# Substitutions in an antibody Fv against a yippee-like protein

The binder covers a stretch of β-strands and adjoining loops on protein yippee-like from Trypanosoma congolense. This surface mixes aromatic side chains and prolines with charged groups and exposed backbone.

Target sequence: MVQRFRVLMGGSEGYSCRRCGAHLCDVGDVISREFRGKHGKAYLVNRCFNFYFGPPEEKELRTGKHIVRDTFCSNCDAYFGWTYDFAYEDKQRYKISRFVMERKLLQLVSVPPPSPTGGEVAT

Starting Fv: VH: EVQLVESGGGLVQPGGSLRLSCAASGFTFNLYYMHWVRQAPGKGLEWVASILVVVGLTYYADSVKGRFTISADTSKNTAYLQMNSLRAEDTAVYYCAREYGVPFDYWGQGTLVTVSS VL: DIQMTQSPSSLSASVGDRVTITCRASQRVYGIGLVAWYQQKPGKAPKLLIYSASRLQSGVPSRFSGSRSGTDFTLTISSLQPEDFATYYCQQYGYGNSFTFGQGTKVEIK

Folding the sequences together gives this model.
């Protein structure tokens, strides 16, 4: 099984799948640390990598009714959170297209910066 | 059995309008994304528009934005594509497709739209 | 604004051959790995084979597989069958508001 590729530039930190280590998001994409998932504390995150969606579901959350899709690690199939497709309450619509990531299902990973002649930019 | 049946295609002059329909059966329509994808003769596939049926949330390709409108009627299990200001480059077979977690898992057989003088 | 470039544009192979088709994303895609593969036979609608880069759709023969390395995505047919004559498309369907198909690869059986 080919592990999902990620590109990390410079010294950076990311959250990876706790089960398999696949990179799921960059720390710089965390919008809020004050969210709650199904089983505890969660992050609201602007974008994710290396995942796939479950089906859309209507859910009654503490902040009102939403349409969400669960997210799963594409390398190992582990559930790690959900994304918001729609929020019925207007003041909740800032969440749309953003991700809730359950903290207990993640691990923080640091990547060292590239070599000292890092004036080269190649992609 | 899941079925999607497109209709409403035909010959139309540039600048004209046409409305396509996608009649769905075999599944609960309201929680799905419905999509229109077109294919010009001898060419590849091009996504056109999407709708999250239950709330009417829509998305469009830049090539059709402002000219095409996707909509849905849950009482008829039917999605629509209203095409205005048609151009020759809009000539294609138009498919509808559904998405429910898995992308575009069922497609209709398509309806041909020809835009020609 | 992501382009998906397929290669080759066409190929010919014999029954039993291993066939590989590659699709390259023009840049890193949010929701990377949200790539699907479709088979289209002449006069027919596309059929979903693979989603999420490597997941086999229900009812699709196990000779089809998908993989990813960086921005390169690969569809493999491990032993080509006569019914596999078709055009194959990759598709980026990442989270966001757009979907991009590759140009297609026509597979001809010799």
């Amino acid at each position: 099984m080919v592990q999902r590729f990620r590109v990390l530039m410079g010294g950076s930190e990311g959250y990876s799948c706790r089960r398999c280590g696949a990179h799921l998001c960059d720390v710089g994409d965390v919008i809020s640390r004050e969210f709650r998932g199904k089983h505890g504390k969660a992050y609201l995150v602007n974008r994710c990598f290396n995942f796939y969606f479950g089906p859309p579901e209507e859910k009654e959350l503490r902040t009102g009714k939403h349409i969400v899709r669960d997210t799963f690690c594409s390398n190992c199939d582990a559930y790690f959170g959900w994304t918001y497709d729609f929020a019925y309450e207007d003041k909740q619509r800032y969440k749309i297209s953003r991700f809730v990531m359950e903290r207990k299902l993640l691990q923080l990973v640091s990547v060292p910066p590239p070599s000292p002649t890092g004036g080269e930019v190649a992609t | 059995e899941v079925q999607l049946v497109e209709s409403g295609g035909g010959l139309v002059q540039p600048g004209g309008s046409l409305r396509l329909s996608c009649a769905a059966s075999g599944f609960t329509f309201n929680l799905y994304y419905m999509h229109w994808v077109r294919q010009a003769p001898g060419k590849g596939l091009e996504w056109v528009a999407s709708i999250l049926v239950v709330v009417g949330l829509t998305y469009y390709a830049d090539s059709v934005k402002g000219r095409f409108t996707i909509s849905a009627d849950t009482s008829k299990n039917t999605a629509y594509l209203q095409m205005n200001s048609l151009r020759a480059e809009d000539t294609a077979v138009y498919y509808c497709a559904r998405e429910y977690g898995v992308p575009f898992d069922y497609w209709g057989q398509g309806t041909l739209v020809t835009v020609s003088s | 604004d992501i382009q998906m470039t397929q290669s080759p544009s066409s190929l010919s192979a014999s029954v039993g051959d291993r066939v590989t088709i590659t699709c390259r994303a023009s840049q890193r895609v949010y929701g990377i790995g949200l790539v699907a593969w479709y088979q289209q036979k002449p006069g027919k609608a596309p059929k979903l084979l693979i989603y999420s880069a490597s997941r086999l759709q229900s009812g699709v023969p196990s000779r089809f597989s998908g993989s990813r390395s960086g921005t390169d995505f690969t569809l493999t047919i491990s032993s080509l069958q006569p019914e596999d004559f078709a055009t194959y498309y990759c598709q980026q369907y990442g989270y966001g508001n757009s979907f991009t198909f590759g140009q297609g690869t026509k597979v001809e059986i010799k």

All structures and binding effects here are computed, not measured. Numbering runs sequentially along each chain, without an antibody numbering scheme. Binder residues are labelled VH or VL, and the rest belong to the target. Each candidate is made from, and compared with, the best design so far, called the parent.

## VL R55S

The VL R55S variant is predicted to be a far weaker binder than the parent. In CDR-L2, the arginine lies against Y52 and forms a salt bridge with D77. Serine has neither the reach nor the charge for this, which probably explains why the candidate cannot be placed reliably on the target.

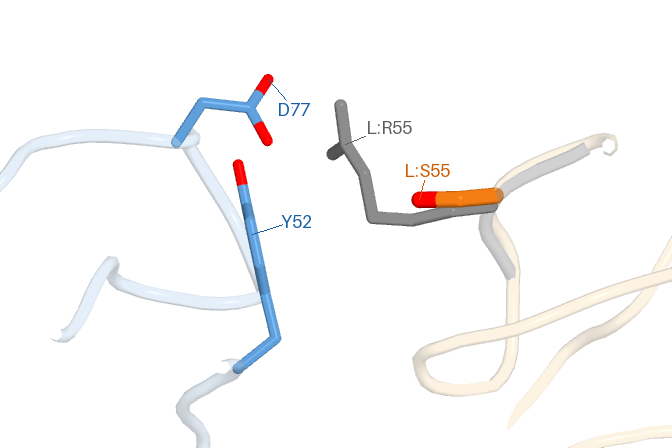
VL R55S laid onto the parent's pose near Y52 and D77, with the old side chain gray, the new one orange and target residues blue. Here and below, any dashes link polar atoms that lie close in one sampled model; the text goes by what most predictions agree on, which may be fewer bonds.

## VH V102S

With VH V102S, the binder likely ranks alongside the parent. Neither side chain at this CDR-H3 position makes lasting contact with the target. Elsewhere, VL Y30 gains a hydrogen bond to the S97 backbone and contact with F99, without a predicted benefit. We keep the parent.

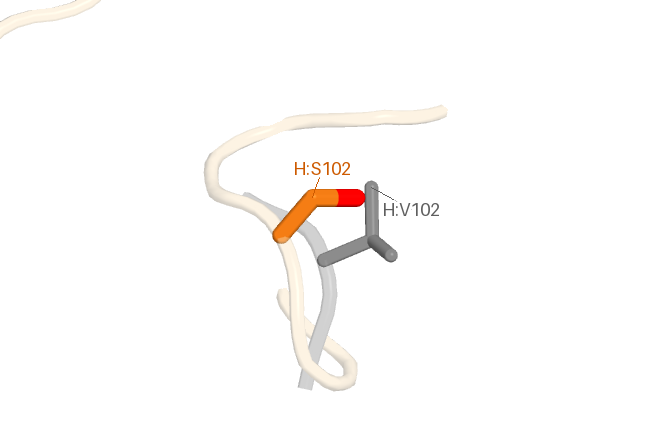
VH V102S, with no target residue near enough to draw.

## VH V55F

Next is VH V55F, and the result is a much looser binder in the prediction. The CDR-H2 valine nestles against F86 and Y88, whereas the phenylalanine candidate has no dependable pose. An aromatic ring might seem a good match for aromatic neighbors, but it is probably too bulky here.

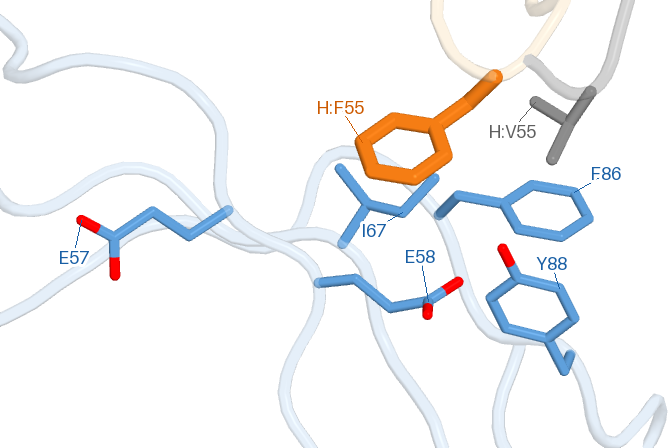
VH V55F with target E57, E58, I67, F86 and Y88.

## VL I32N/G33N

In the presence of VL I32N/G33N, predicted binding appears greatly diminished. In the parent's CDR-L1, VL I32 rests on F49 and VL G33 has no regular partner. The candidate yields no trustworthy complex. The pair removes both a hydrophobic side chain and a flexible glycine, and we cannot blame either substitution alone.

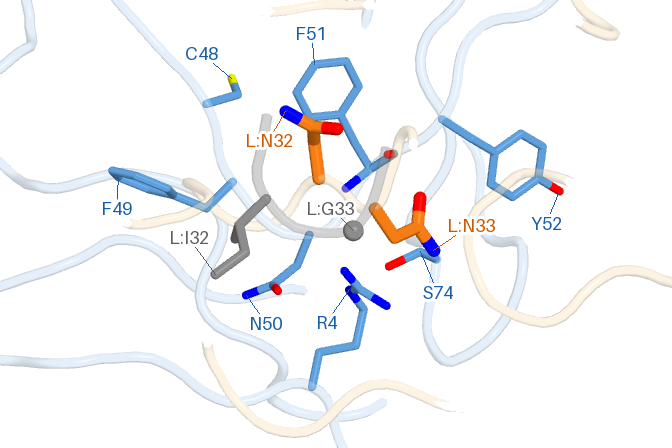
VL I32N/G33N laid onto the parent's pose, with target R4, C48, F49, N50, F51, Y52 and S74.

## VH V53T

If VH V53T is made, predicted binding is likely to be better. Threonine keeps valine's branched shape and adds a hydroxyl, but neither holds a target contact from this CDR-H2 position. The pose shifts, and VL I32 loses its packing against F49. The contacts do not explain the gain. This candidate becomes the parent.

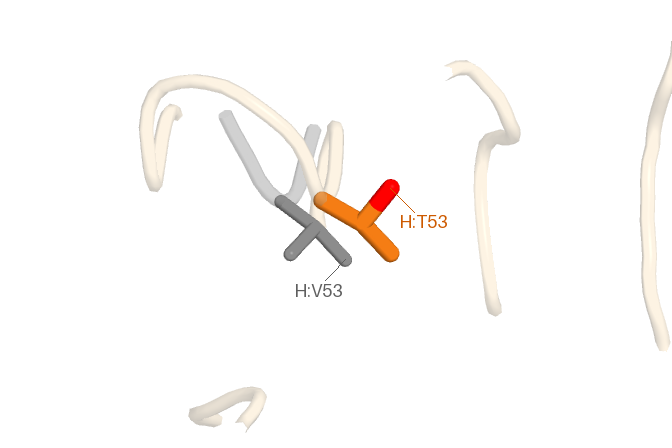
VH V53T, with no target residue within drawing range.

## VH V54T and VL G33N

If we introduce VH V54T/VL G33N, the model gives tighter binding. VH V54 only grazes E58 and I67, and the threonine has no steady partner. Where glycine offered no contact, VL N33 lies against N50 and hydrogen-bonds to S74 and the backbone of N50 and F51. VH Y33 and VH L52 also gain contact with P56, while VH V55 leaves Y88.

An amide suits exposed backbone because it both donates and accepts hydrogen bonds. That is a plausible source of the gain, though the substitutions are not separated and VL G33N fared very differently beside VL I32N in the starting design. Both new substitutions carry forward.

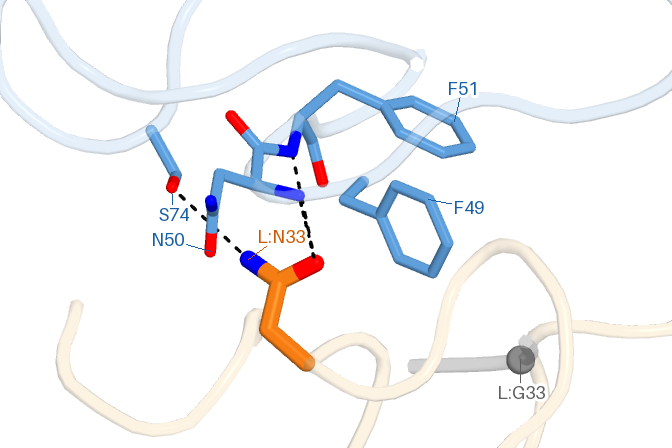
VL G33N with target F49, N50, F51 and S74, the old binder laid onto the new pose.

## VH V55I and VL Y30H

The VH V55I/VL Y30H variant is expected to bind far more weakly than the parent. VH V55 sits against I67 and F86, but isoleucine merely brushes I67. In CDR-L1, VL Y30 leans on R47 and F99, while histidine keeps no stable contact. The pose also differs. Either substitution could be responsible, although this echoes the poor prediction for a larger residue at VH 55.

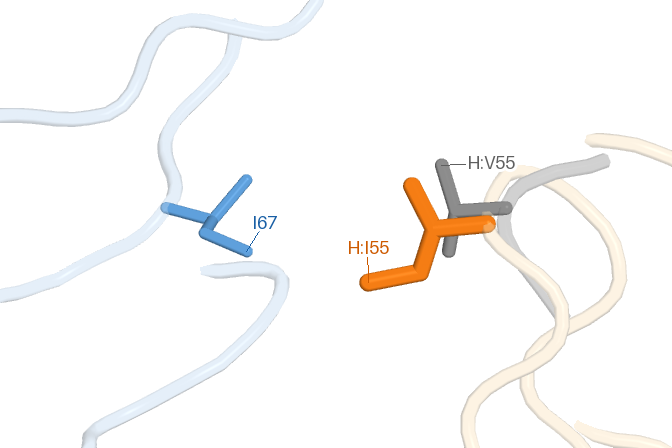
VH V55I near target I67, the old binder laid onto the new pose.

## VL R55Y

With VL R55Y, the binder likely ranks far below the parent, and no reliable pose emerges. Tyrosine could in principle stack against Y52, but it cannot replace the arginine's salt bridge to D77. Since small and large neutral side chains both fare badly, the positive charge seems important.

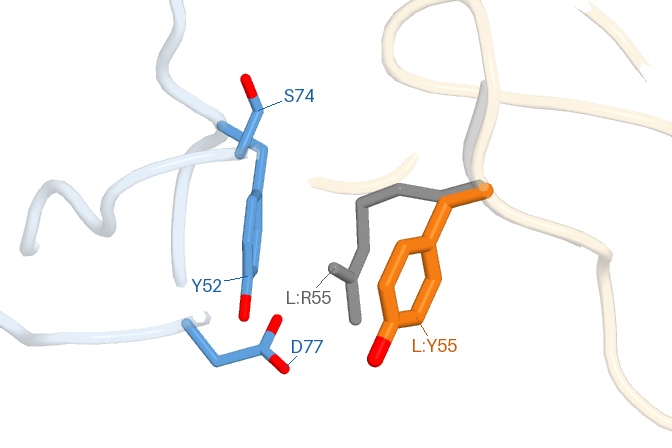
VL R55Y laid onto the parent's pose, with target Y52, S74 and D77.

## VH L57I

We now evaluate VH L57I, which gives a looser binder in the model. The CDR-H2 leucine only skims D85. Isoleucine, branching closer to the backbone, settles against F86, while VH V55 loses its own contact with that ring. The exchange may displace a more useful interaction, and the parent stays.

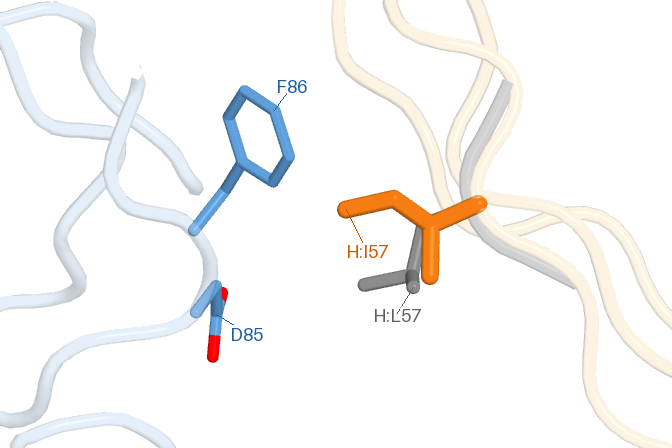
VH L57I with target D85 and F86.

## VH N30R and VL I32N

In the presence of VH N30R/VL I32N, computed binding appears enhanced. In CDR-H1, arginine forms a salt bridge with E58, where asparagine had no steady partner. VL N32 lies against F49, which the isoleucine by now hardly reaches. VL G31 gains a backbone-to-backbone hydrogen bond with N50, and VH V55 regains Y88.

There are apparent costs too. VL R28 approaches the like-charged R47, VL Y30 leaves R47, VH L52 leaves P56, and VL N33 loses its bond to the N50 backbone. We cannot divide the credit, and both substitutions carry forward. The parent now holds the asparagine pair that fared so badly in the starting design, so its effect evidently depends on context.

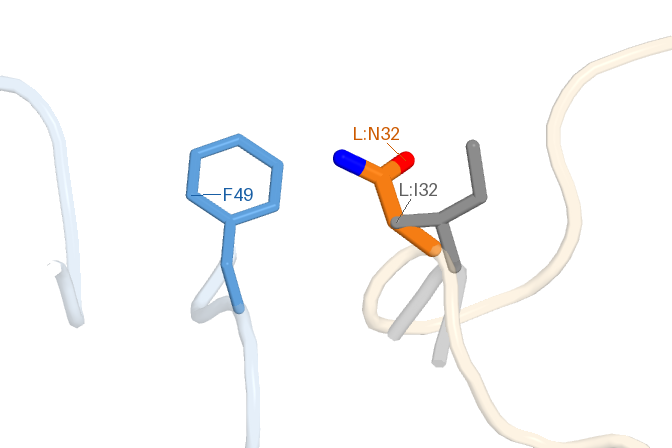
VL I32N beside target F49.

## VH Y33V

If VH Y33V is made, predicted binding is likely to be far poorer. This CDR-H1 tyrosine both presses against D85 and hydrogen-bonds to it. Valine is shorter and has no hydrogen-bonding group on its side chain, which probably accounts for the lack of a credible pose.

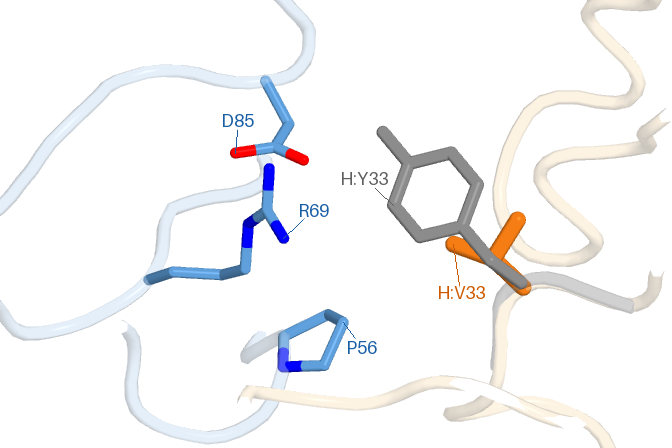
VH Y33V laid onto the parent's pose, with target P56, R69 and D85.

## VL Y30I

If we introduce VL Y30I, we see tighter binding in the prediction. In this parent the tyrosine has no persistent target contact. Isoleucine touches F51 lightly, and VL S52 gains a hydrogen bond to the F51 backbone. A compact hydrophobic residue may let the light chain settle better along this strand. The candidate becomes the parent.

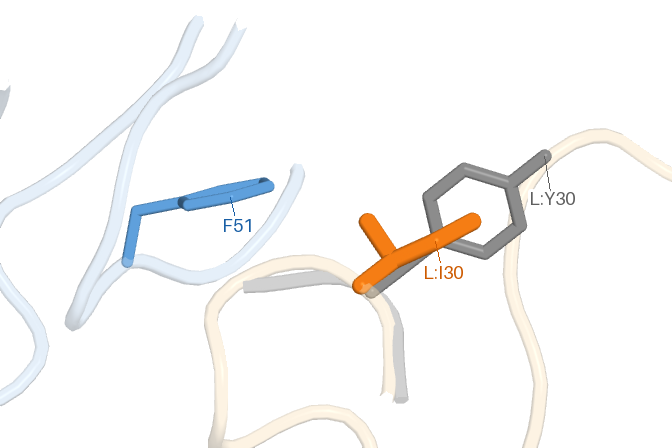
VL Y30I beside target F51.

## VH F29N

The VH F29N variant is predicted to be a stronger binder than the parent. Neither residue at this CDR-H1 position makes sustained contact with the target, and neighboring VH R30 loses its salt bridge with E58. The contacts therefore leave the gain unexplained, though a change in loop shape is possible. The substitution carries forward.

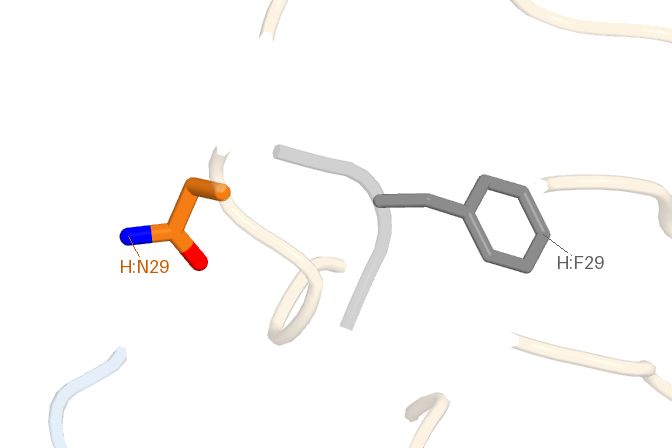
VH F29N, the old binder laid onto the new pose, with no target residue close enough to show.

## VH Y32F and VL L34I

With VH Y32F/VL L34I, the binder likely ranks well below the parent, by a large margin. Both aromatics at VH 32 just graze P56, and both aliphatic residues at VL 34 rest against F51 and F53. However, the backbone hydrogen bond between VL G31 and N50 disappears. Isoleucine's branching may disturb CDR-L1, but the lost hydroxyl in CDR-H1 could also matter.

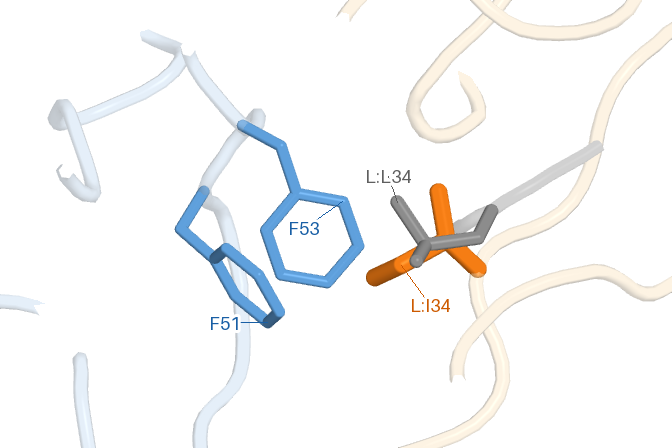
VL L34I with target F51 and F53.

## VH Y33N and VL G31S

Here we evaluate VH Y33N/VL G31S, a much looser binder according to the model. The parent's VH Y33 engages D85 and its VL G31 bonds to the N50 backbone, while the candidate has no convincing pose. Asparagine can hydrogen-bond but lacks tyrosine's reach, and serine restricts the backbone more than glycine. The valine result suggests that losing the tyrosine could suffice, so the serine's role remains open.

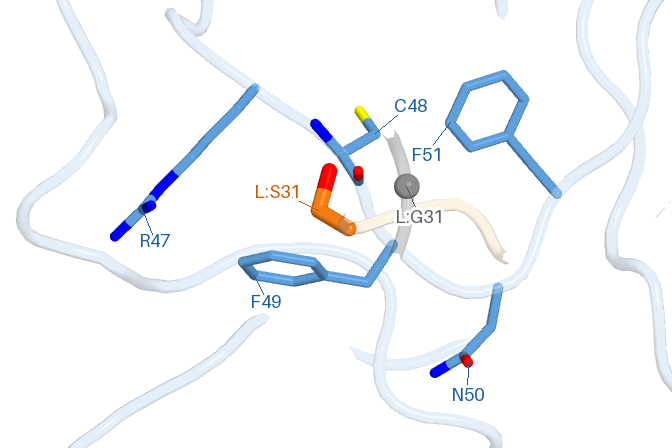
VL G31S laid onto the parent's pose, with target R47, C48, F49, N50 and F51.

## The final design

The best design is the candidate that adds VH F29N. It carries VH F29N/N30R/V53T/V54T and VL Y30I/I32N/G33N, ranks far above the starting Fv in predicted binding, and has a confidently modelled interface.

Final Fv: VH: EVQLVESGGGLVQPGGSLRLSCAASGFTNRLYYMHWVRQAPGKGLEWVASILTTVGLTYYADSVKGRFTISADTSKNTAYLQMNSLRAEDTAVYYCAREYGVPFDYWGQGTLVTVSS VL: DIQMTQSPSSLSASVGDRVTITCRASQRVIGNNLVAWYQQKPGKAPKLLIYSASRLQSGVPSRFSGSRSGTDFTLTISSLQPEDFATYYCQQYGYGNSFTFGQGTKVEIK

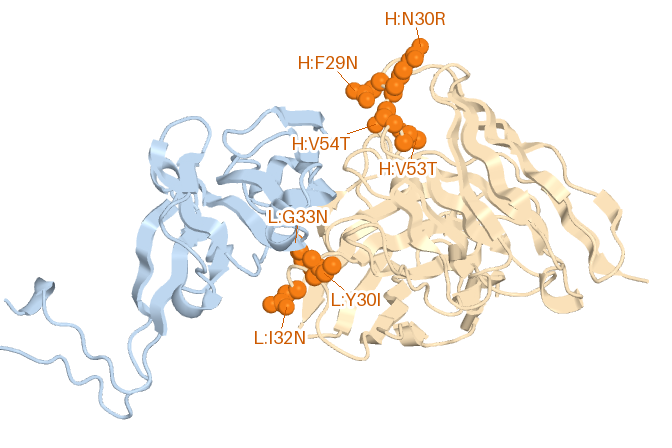
The whole final complex, with the target pale blue, the binder pale orange and side chains that differ from the start as orange spheres.

## What this target wants from a binder

The predictions most clearly favor three residues present from the start. VL R55 supplies a long, positive side chain for Y52, S74 and D77. VH Y33 supplies a ring and hydroxyl for D85. VH V55 fits a small hydrophobic group against I67, F86 and Y88.

Along target residues 49 to 53, the predictions favor a mix of packing and backbone hydrogen bonds. VL G31, VL N33 and VL S52 bond to the backbone, while VL N32, VL L34 and VL Y51 cover the aromatic rings. Isoleucine is favored over tyrosine at VL 30. Threonine at VH 53 and asparagine at VH 29 also help in the model, without direct contact.

Other modelled contacts go untested by substitution: VH E99 pairs with R69, which also bonds to the VL G94 backbone; VH L31, VH L52 and VH Y100 gather around P56; and VL Y95 meets F53, T83, S97 and F99.

The predictions argue against neutralizing VL 55, shortening VH 33 or enlarging VH 55. They also caution against assuming that leucine and isoleucine are interchangeable, as VH 57 shows, or that a substitution behaves alike in every parent.